Minibinder design against a helix-turn-helix transcriptional regulator

The target was a helix-turn-helix transcriptional regulator from an Actinomycetes bacterium.

Target sequence: MVQYSTTVDRAFAALADPTRRAVLERLGSGSATISELAEPFGMSLTGMKKHIRLLEEARLVTTEKVGRVRRCMLAPYAFKGISTWLQRLDRFAHVVEQTKGDR

Starting binder sequence: SMTDKDLDELALLLYKKIAKHKYPGFKDEGVEEIEDYKAWKIFMKKVLKMGFLKDLLRIMAKSKNFPPEERELYKELADLHEEFEEERKKQ

Here is the predicted structure of the unmutated complex.
């Protein structure tokens, strides 16, 4: 059975919510404050902070204090665990290469 | 929404696309019999049932965290997934 890391599990759990997916898409275009993220959804700042915390725990978002404001951005290695899992063919490639080498 | 057979078929198409991308000499024969593919498929079907893989692939396809060739792969996988869903709606 192919195993995946706890980090991938946390990322999938965070991605199950459509609001969090929309936030990630927006942050792909650049950093934003909590207020800027909350406004398009008609969401309270408290509600958006909860989403951002979940995204930080999944290592998909980081925040940085710039003056008196906290800006959110995609984490430097966001989706790396998912990408690694998605493309994890090393066992398959190894088995296939051995079989092809005999033929 | 998709049947178990539909999920099997989609998982196989996705796997072949990824494998072809990673291994240019990859050949399609016998994939369904390989133990590593069978294990990968079990997890992929769980992800497909969560209903967000296409959206995730679209996000990854636009993310500068990945080089252009990986972004293109993610776009192609999302397109394949969408085309598969559309064809199943006709049945």
């Amino acid at each position: 059975m192919v195993q995946y890391s706890t980090t991938v599990d946390r990322a999938f759990a965070a991605l199950a919510d459509p609001t969090r997916r929309a936030v990630l898409e927006r942050l792909g275009s650049g950093s934003a404050t909590i207020s800027e993220l909350a406004e398009p959804f008609g969401m309270s700042l408290t509600g958006m902070k909860k989403h951002i915390r979940l995204l930080e725990e999944a290592r998909l978002v980081t925040t940085e204090k710039v003056g008196r404001v906290r800006r959110c951005m995609l984490a430097p290695y966001a989706f790396k665990g998912i990408s690694t899992w998605l493309q994890r063919l090393d066992r398959f490639a190894h088995v296939v290469e051995q079989t092809k080498g005999d033929r | 929404s998709m049947t178990d057979k539909d999920l099997d078929e989609l998982a196989l198409l996705l796997y072949k696309k990824i494998a072809k991308h990673k291994y240019p000499g990859f050949k399609d024969e016998g994939v369904e019999e390989i133990e590593d593919y069978k294990a990968w498929k079990i997890f992929m079907k769980k992800v497909l049932k969560m209903g967000f893989l296409k959206d995730l692939l679209r996000i990854m396809a636009k993310s500068k965290n990945f080089p252009p060739e990986e972004r293109e792969l993610y776009k192609e996988l999302a397109d394949l997934h969408e085309e598969f869903e559309e064809e199943r709606k006709k049945q």

All structures and effects on binding described here were computed rather than measured, and they may be mistaken.

Trial 1. D36->E was predicted to be neutral relative to the starting design. In the binder's second helix, D36 had rested against the target's R91 and F92 and hydrogen-bonded to the F92 backbone. Glutamate, with the same charge on a longer side chain, kept only the R91 contact, which suggested that the hold on F92 mattered little. The starting design remained the running best.

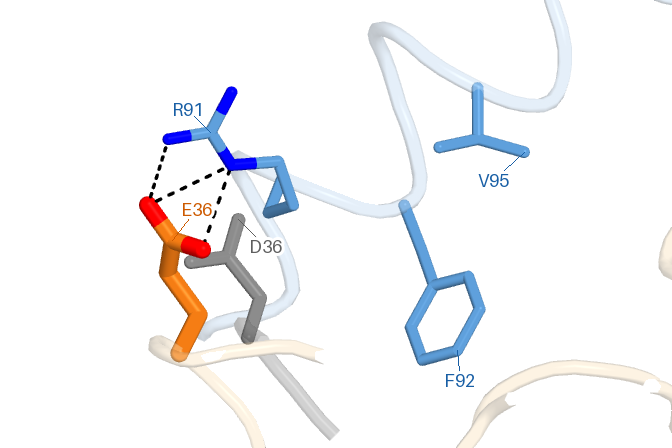
Binder replacement D36->E beside target R91, F92 and V95, with the old side chain in gray, the new one in orange and target residues in blue. Dashes in these pictures mark polar contacts in a single prediction; the text goes by what most predictions agree on, which may be fewer bonds.

Trial 2. Y15->I/F26->M/N65->A ranked far lower than the running best and was discarded. The binder's Y15, in the first helix, had lain against the target's L89 and F92. Of the two binder loop residues, F26 had touched target F92, and N65 had hydrogen-bonded to the backbone of target A75 and A78. The variant could not be placed reliably on the target, so the cost of losing two aromatic rings could not be separated from that of losing the amide.

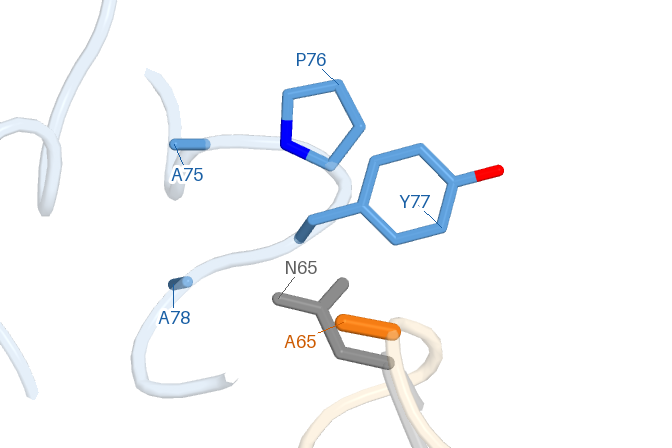
Binder replacement N65->A with target A75, P76, Y77 and A78.

Trial 3. A39->L left the ranking about where it was and was not kept. The small alanine in the binder's second helix had touched the target's M1 and V2, whereas leucine found no lasting partner. Contact with the target's N-terminal tip therefore seemed dispensable.

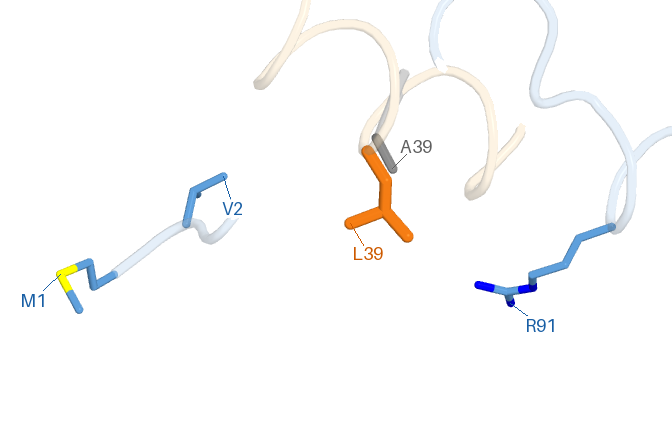
Binder replacement A39->L with target M1, V2 and R91.

Trial 4. I34->F/F43->R was predicted to be beneficial and became the running best. At binder loop position 34, isoleucine had touched the target's F92, but phenylalanine made no persistent contact. In the second helix, F43 had met the target's Y4, F12 and W85. Arginine kept only W85 and brought its positive charge near the target's R88, ordinarily an unfavorable pairing. The binder's M50 newly reached target F12, but the contacts did not readily explain the gain, and neither replacement could be credited alone.

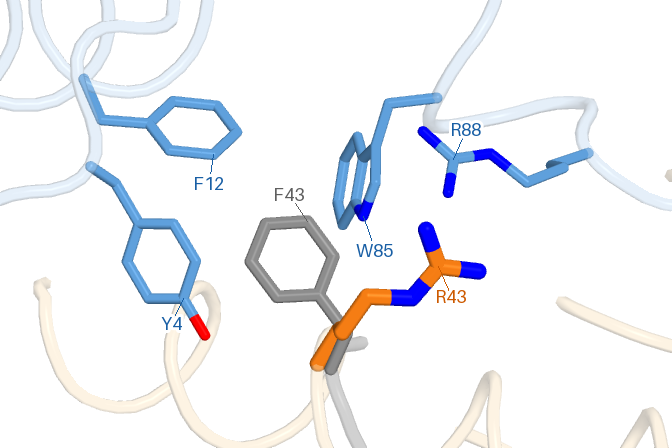
Binder replacement F43->R with target Y4, F12, W85 and R88.

Trial 5. E72->K ranked higher, and the new running best carried it along with F34 and R43. Neither side chain at this position in the binder's fourth helix engaged the target consistently. The charge reversal might have acted within the binder or at long range, but no contact accounted for it.

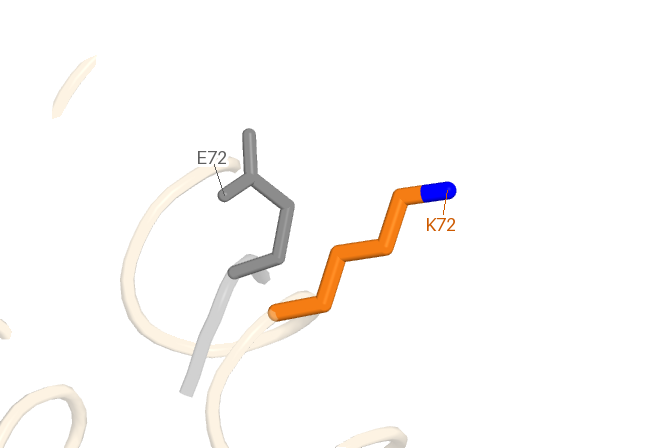
Binder replacement E72->K, with no target residue near enough to be drawn.

Trial 6. F52->R/L56->F/F66->A was predicted to be strongly deleterious and was rejected. In the binder's third helix, F52 had covered the target's F12, L15, A16 and R21, and arginine there put a positive charge beside R21. L56, a turn further along, had fitted against target L15, F79 and I82; the bulkier phenylalanine exchanged L15 for F12 and L86. In the following loop, alanine lost the contacts of F66 with target F79 and S83. The binder shifted, and its K22 lost a hydrogen bond to the target's Q87 backbone. Repulsion and crowding were plausible causes, though neither was isolated.

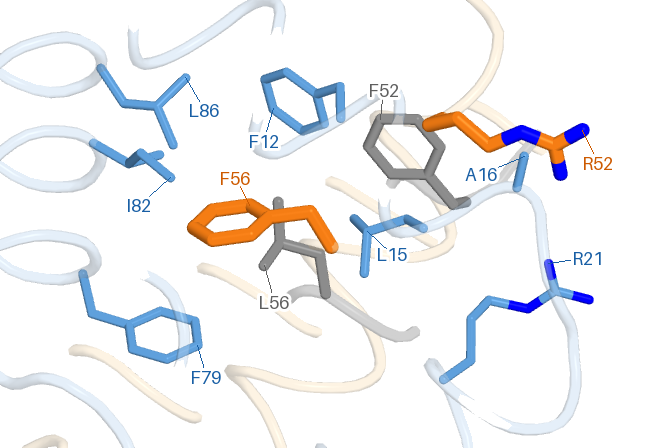
Binder replacements L56->F and F52->R with target F12, L15, A16, R21, F79, I82 and L86.

Trial 7. F34->V was expected to hurt, so the loop phenylalanine stayed. Neither residue held a stable contact with the target. Elsewhere, the binder's I18 lost touch with target L86, while its N65 gained a hydrogen bond to the target's A78 backbone. These indirect changes offered no clear reason for the decline.

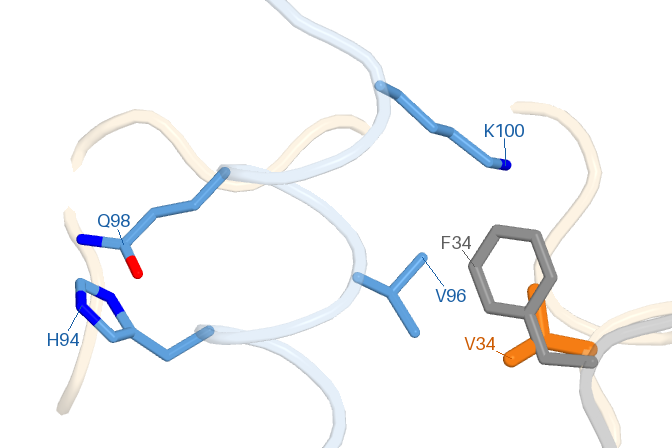
Binder replacement F34->V with target H94, V96, Q98 and K100.

Trial 8. K5->E ranked about level with the running best and was not adopted. This position in the binder's first helix had no regular target partner with either charge. The binder's Y23 and F26 picked up contacts with target F92, and its N65 lost a hydrogen bond to the target's A75 backbone, with no evident net effect.

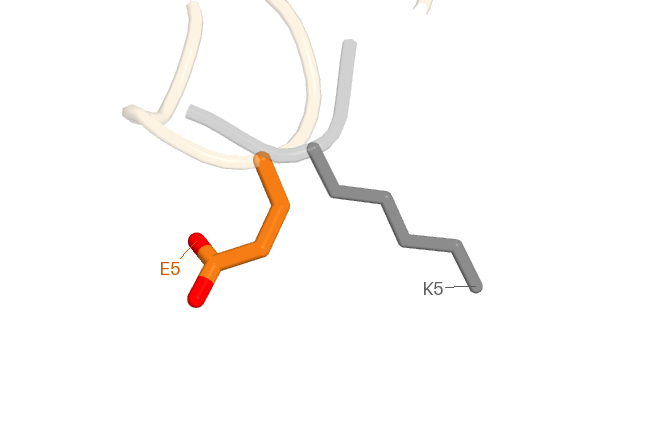
Binder replacement K5->E, with no target residue within drawing distance.

Trial 9. S63->F/F66->L/E70->L was expected to help, and all three replacements entered the running best. In the binder loop after the third helix, S63 had only grazed the target's L74, whereas phenylalanine lay against L74, A78 and F79. Leucine at binder position 66 gave up the old ring's contacts with target F79 and S83, and position 70, in the fourth helix, still only brushed target S83 and Q87. The binder's W40, M60 and Y74 also gained contacts with target L89, L86 and S83, respectively. Covering a nonpolar patch with F63 was an appealing explanation, but that replacement was never tested alone.

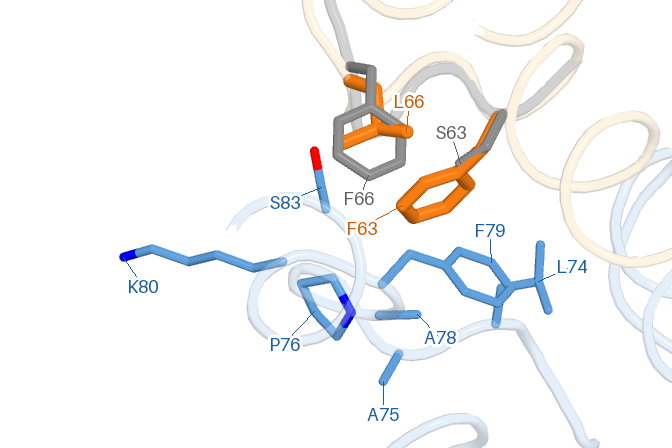
Binder replacements S63->F and F66->L with target L74, A75, P76, A78, F79, K80 and S83.

Trial 10. D55->A ranked lower and was dropped. From the binder's third helix, D55 had formed a salt bridge with the target's R21. Alanine, short and uncharged, hardly reached that arginine, and the binder's I59 lost contact with it too. The acid probably helped by pairing with the positive charge, and perhaps by holding R21 against nearby binder side chains.

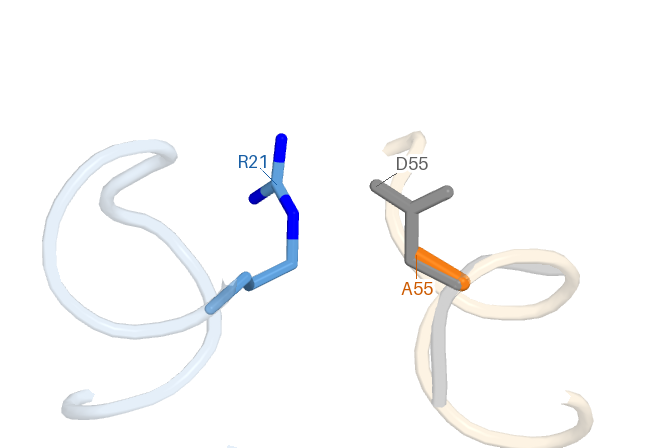
Binder replacement D55->A with target R21.

Trial 11. G25->H/L56->Y fell far down the ranking and was set aside. The binder's loop residue G25 had made no lasting target contact, while L56 had nestled among the target's L15, F79 and I82. No trustworthy binding arrangement emerged for the variant. A large ring with a polar hydroxyl might have fitted this greasy site poorly, echoing the aromatic replacement in trial 6, but losing a flexible glycine could also have disturbed the loop.

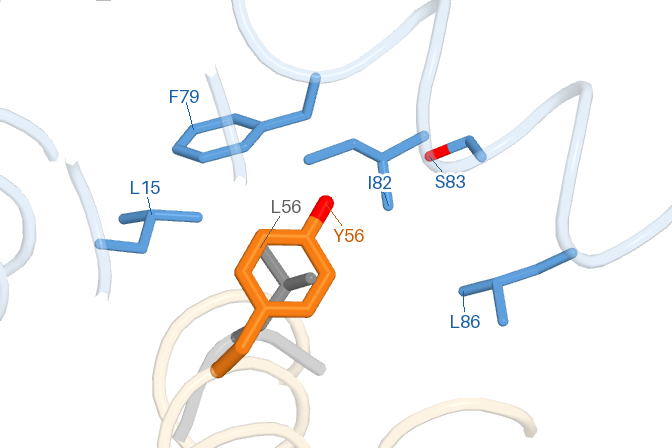
Binder replacement L56->Y with target L15, F79, I82, S83 and L86.

Trial 12. R43->P was predicted to be neutral, and the running best kept its arginine. By this stage, binder R43 lay against the target's W85 and hydrogen-bonded to the backbone of W85 and R88, while still sitting near the like charge of R88. Proline preserved only the W85 contact. Relief of repulsion might have offset the lost bonds; in any case, arginine did not appear essential, even against a residue that usually strains a helix.

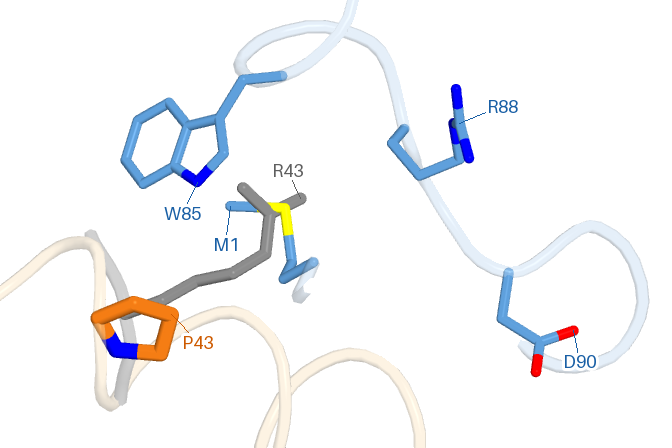
Binder replacement R43->P with target M1, W85, R88 and D90.

Trial 13. Y15->M/K27->H/Y74->H was expected to hurt badly and was not carried forward. Methionine at binder position 15 kept the tyrosine's contact with target L89 and added F92. At loop position 27, histidine skimmed target V96 and K100, where lysine had had no consistent partner. The clearest loss was in the binder's fourth helix: Y74 had hydrogen-bonded to target S83 and leaned on S83 and L86, and the shorter histidine did neither. The binder moved, and its M60 also lost those two residues. Position 74 was a reasonable suspect, though the other replacements could have contributed.

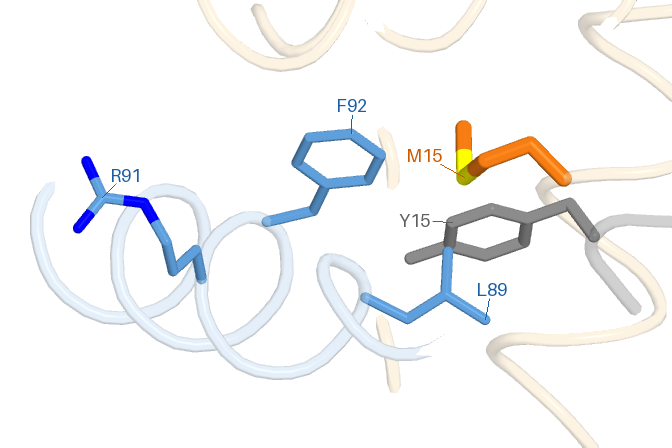
Binder replacement Y15->M with target L89, R91 and F92.

Trial 14. N65->H was predicted to be deleterious and was rejected. In the running best, this binder loop asparagine hydrogen-bonded to the backbone of the target's P76. Histidine touched P76 without making the bond, suggesting that the compact amide was better shaped to meet the backbone of this target loop.

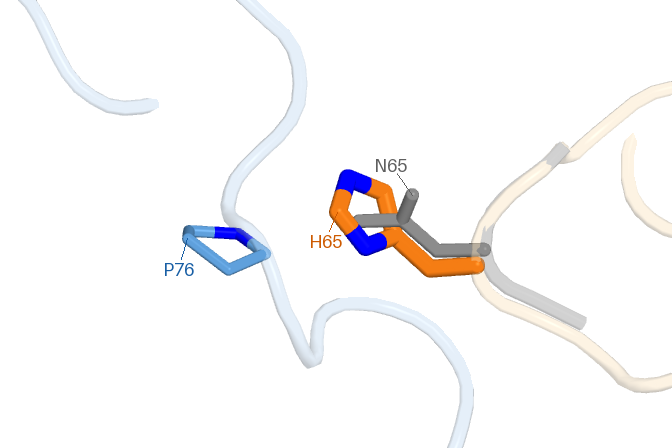
Binder replacement N65->H with target P76.

Trial 15. F34->A/L56->I produced no clear change in rank and was not kept. The binder's F34, by now touching target R91, lost that contact as alanine. Isoleucine at binder position 56 retained target L15 and I82 and traded F79 for F12, so an aliphatic residue of leucine's size seemed acceptable, unless the two effects had cancelled. The tolerance of alanine at position 34 also argued against lost bulk as a simple explanation for the valine result in trial 7.

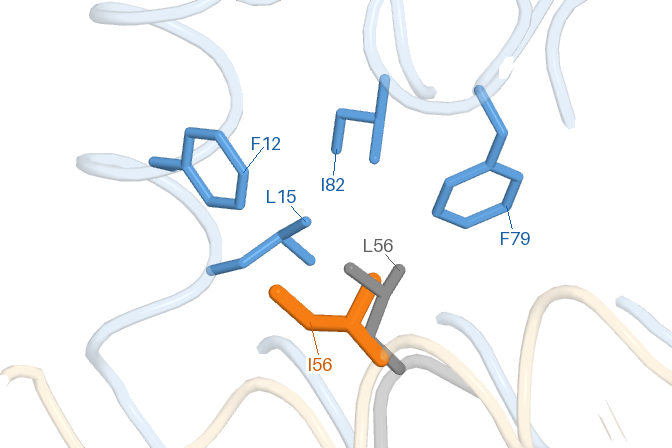
Binder replacement L56->I with target F12, L15, F79 and I82.

Trial 16. W40->L/M50->W ranked below the running best and was discarded. Both positions were in the binder's second helix. Leucine kept the contact of W40 with target L89 and added D90, while tryptophan, like M50, touched target F12. The losses lay elsewhere: the binder's M44 parted from target W85, its V47 from F12 and its M60 from S83. Moving bulk along the helix may have loosened the fit of these other residues.

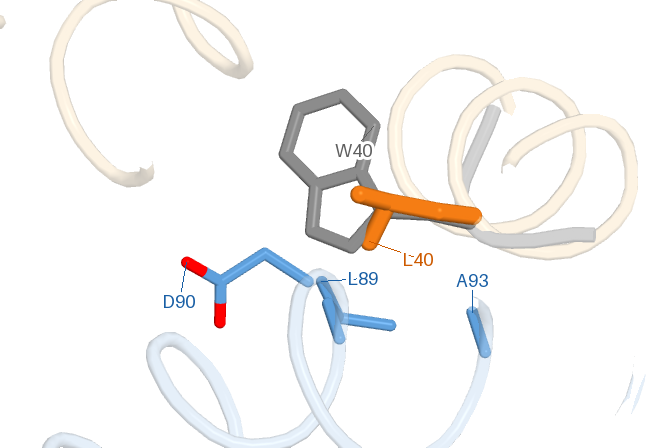
Binder replacement W40->L, with the old binder overlaid on the new pose, beside target L89, D90 and A93.

Trial 17. A19->M/D36->E/L70->T was expected to hurt, and the running best stood. Methionine in the binder's first helix made fuller contact with target L89 than alanine had. Glutamate at position 36 added target F92 to the aspartate's contact with D90, and position 70 stayed at the margin of target S83 and Q87. However, the binder's R43 lost its hydrogen bond to the target's W85 backbone, and its M60 lost target S83 and L86. D36->E had been neutral in the starting design, which pointed tentatively to the other two replacements.

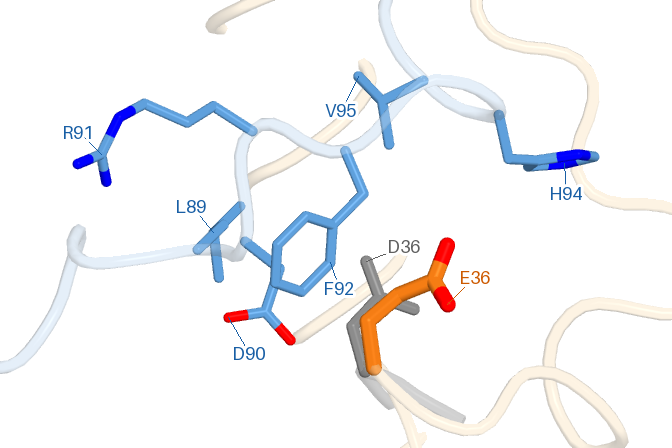
Binder replacement D36->E with target L89, D90, R91, F92, H94 and V95.

Trial 18. K22->F was predicted to be highly deleterious and was dropped. From the binder's first helix, K22 had hydrogen-bonded to the backbone of the target's Q87, at the end of a target helix, where exposed carbonyls generally welcome a positive donor. Phenylalanine touched Q87 but had no donor to offer. The binder's R43 also abandoned the backbone of target W85 and R88 for a salt bridge with target D9. Since R43 had been replaceable in trial 12, the missing lysine bond was the likelier cause.

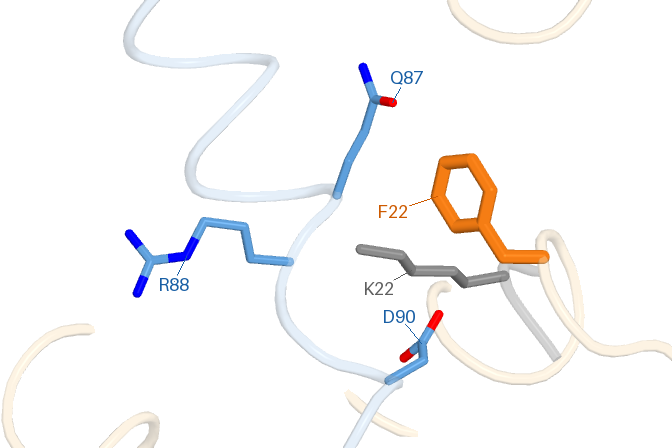
Binder replacement K22->F with target Q87, R88 and D90.

Trial 19. Y74->D ranked much lower and was not retained. Aspartate at this binder position lost both the tyrosine's hydrogen bond to target S83 and its fit against S83 and L86. The binder shifted, and its K22 and R43 lost their bonds to the target backbone. New salt bridges, from binder R43 to target D9 and binder R58 to target E25, did not make up the difference. Together with the histidine variant in trial 13, this suggested that the site needed tyrosine's combination of reach, ring and hydroxyl.

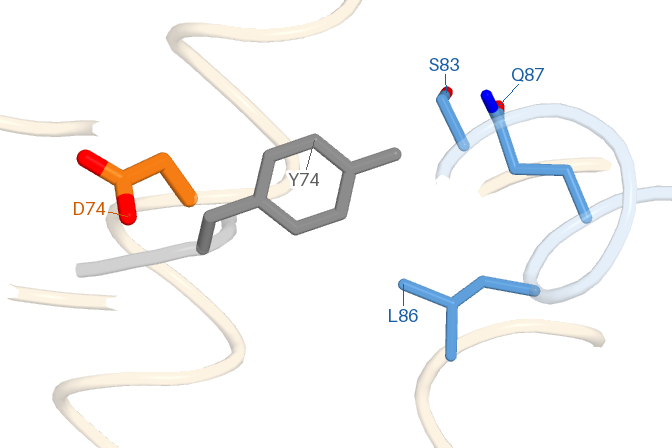
Binder replacement Y74->D with target S83, L86 and Q87.

The best design overall came from trial 9 and carried I34->F/F43->R/S63->F/F66->L/E70->L/E72->K. It ranked far higher than the starting design, and its interface was predicted with confidence.

Final binder sequence: SMTDKDLDELALLLYKKIAKHKYPGFKDEGVEEFEDYKAWKIRMKKVLKMGFLKDLLRIMAKFKNLPPELRKLYKELADLHEEFEEERKKQ

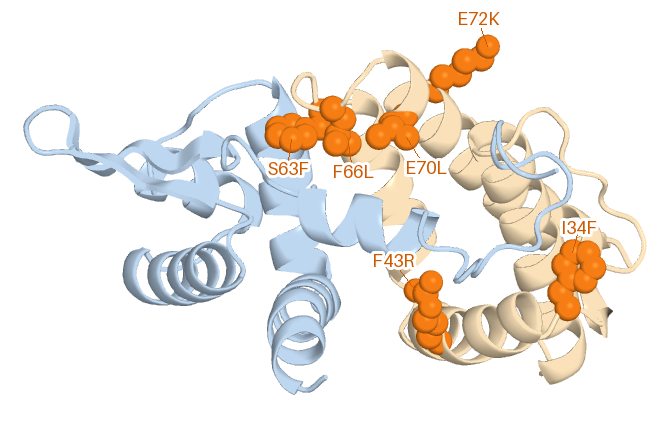
The whole final complex, with the target in pale blue, the binder in pale orange and the side chains that differ from the start as orange spheres.

For this target, the predictions favored a broad nonpolar face secured by a few polar anchors. The binder's M44, V47 and M50 covered the target's W85 and F12, and its F52, L56, I59 and M60 spread over target F12, L15, L24, F79, I82 and L86. A medium-sized aliphatic residue suited binder position 56. At one end, the binder's F63, part of a beneficial combination, covered target L74, A78 and F79; at the other, its Y15, I18, Y23 and W40 surrounded target L89.

The anchors had the most direct support, each from a single replacement. The predictions favored a lysine at binder position 22 for the target's Q87 backbone and a tyrosine at 74 for target S83 and L86, where the penalties were largest. They also favored an acid at binder position 55 for target R21 and an asparagine at 65 for the target's P76 backbone. Binder positions 5, 36, 39 and 43 tolerated the alternatives tried singly, while lysine was preferred to glutamate at 72 for no visible reason.

The predictions argued against removing those anchors and against valine at binder position 34. Less certainly, because they came only in combinations, they disfavored aromatic rings at binder position 56 and a positive charge at 52, beside the target's R21. New peripheral contacts did not rescue designs in which the central nonpolar fit or the anchors had been disturbed.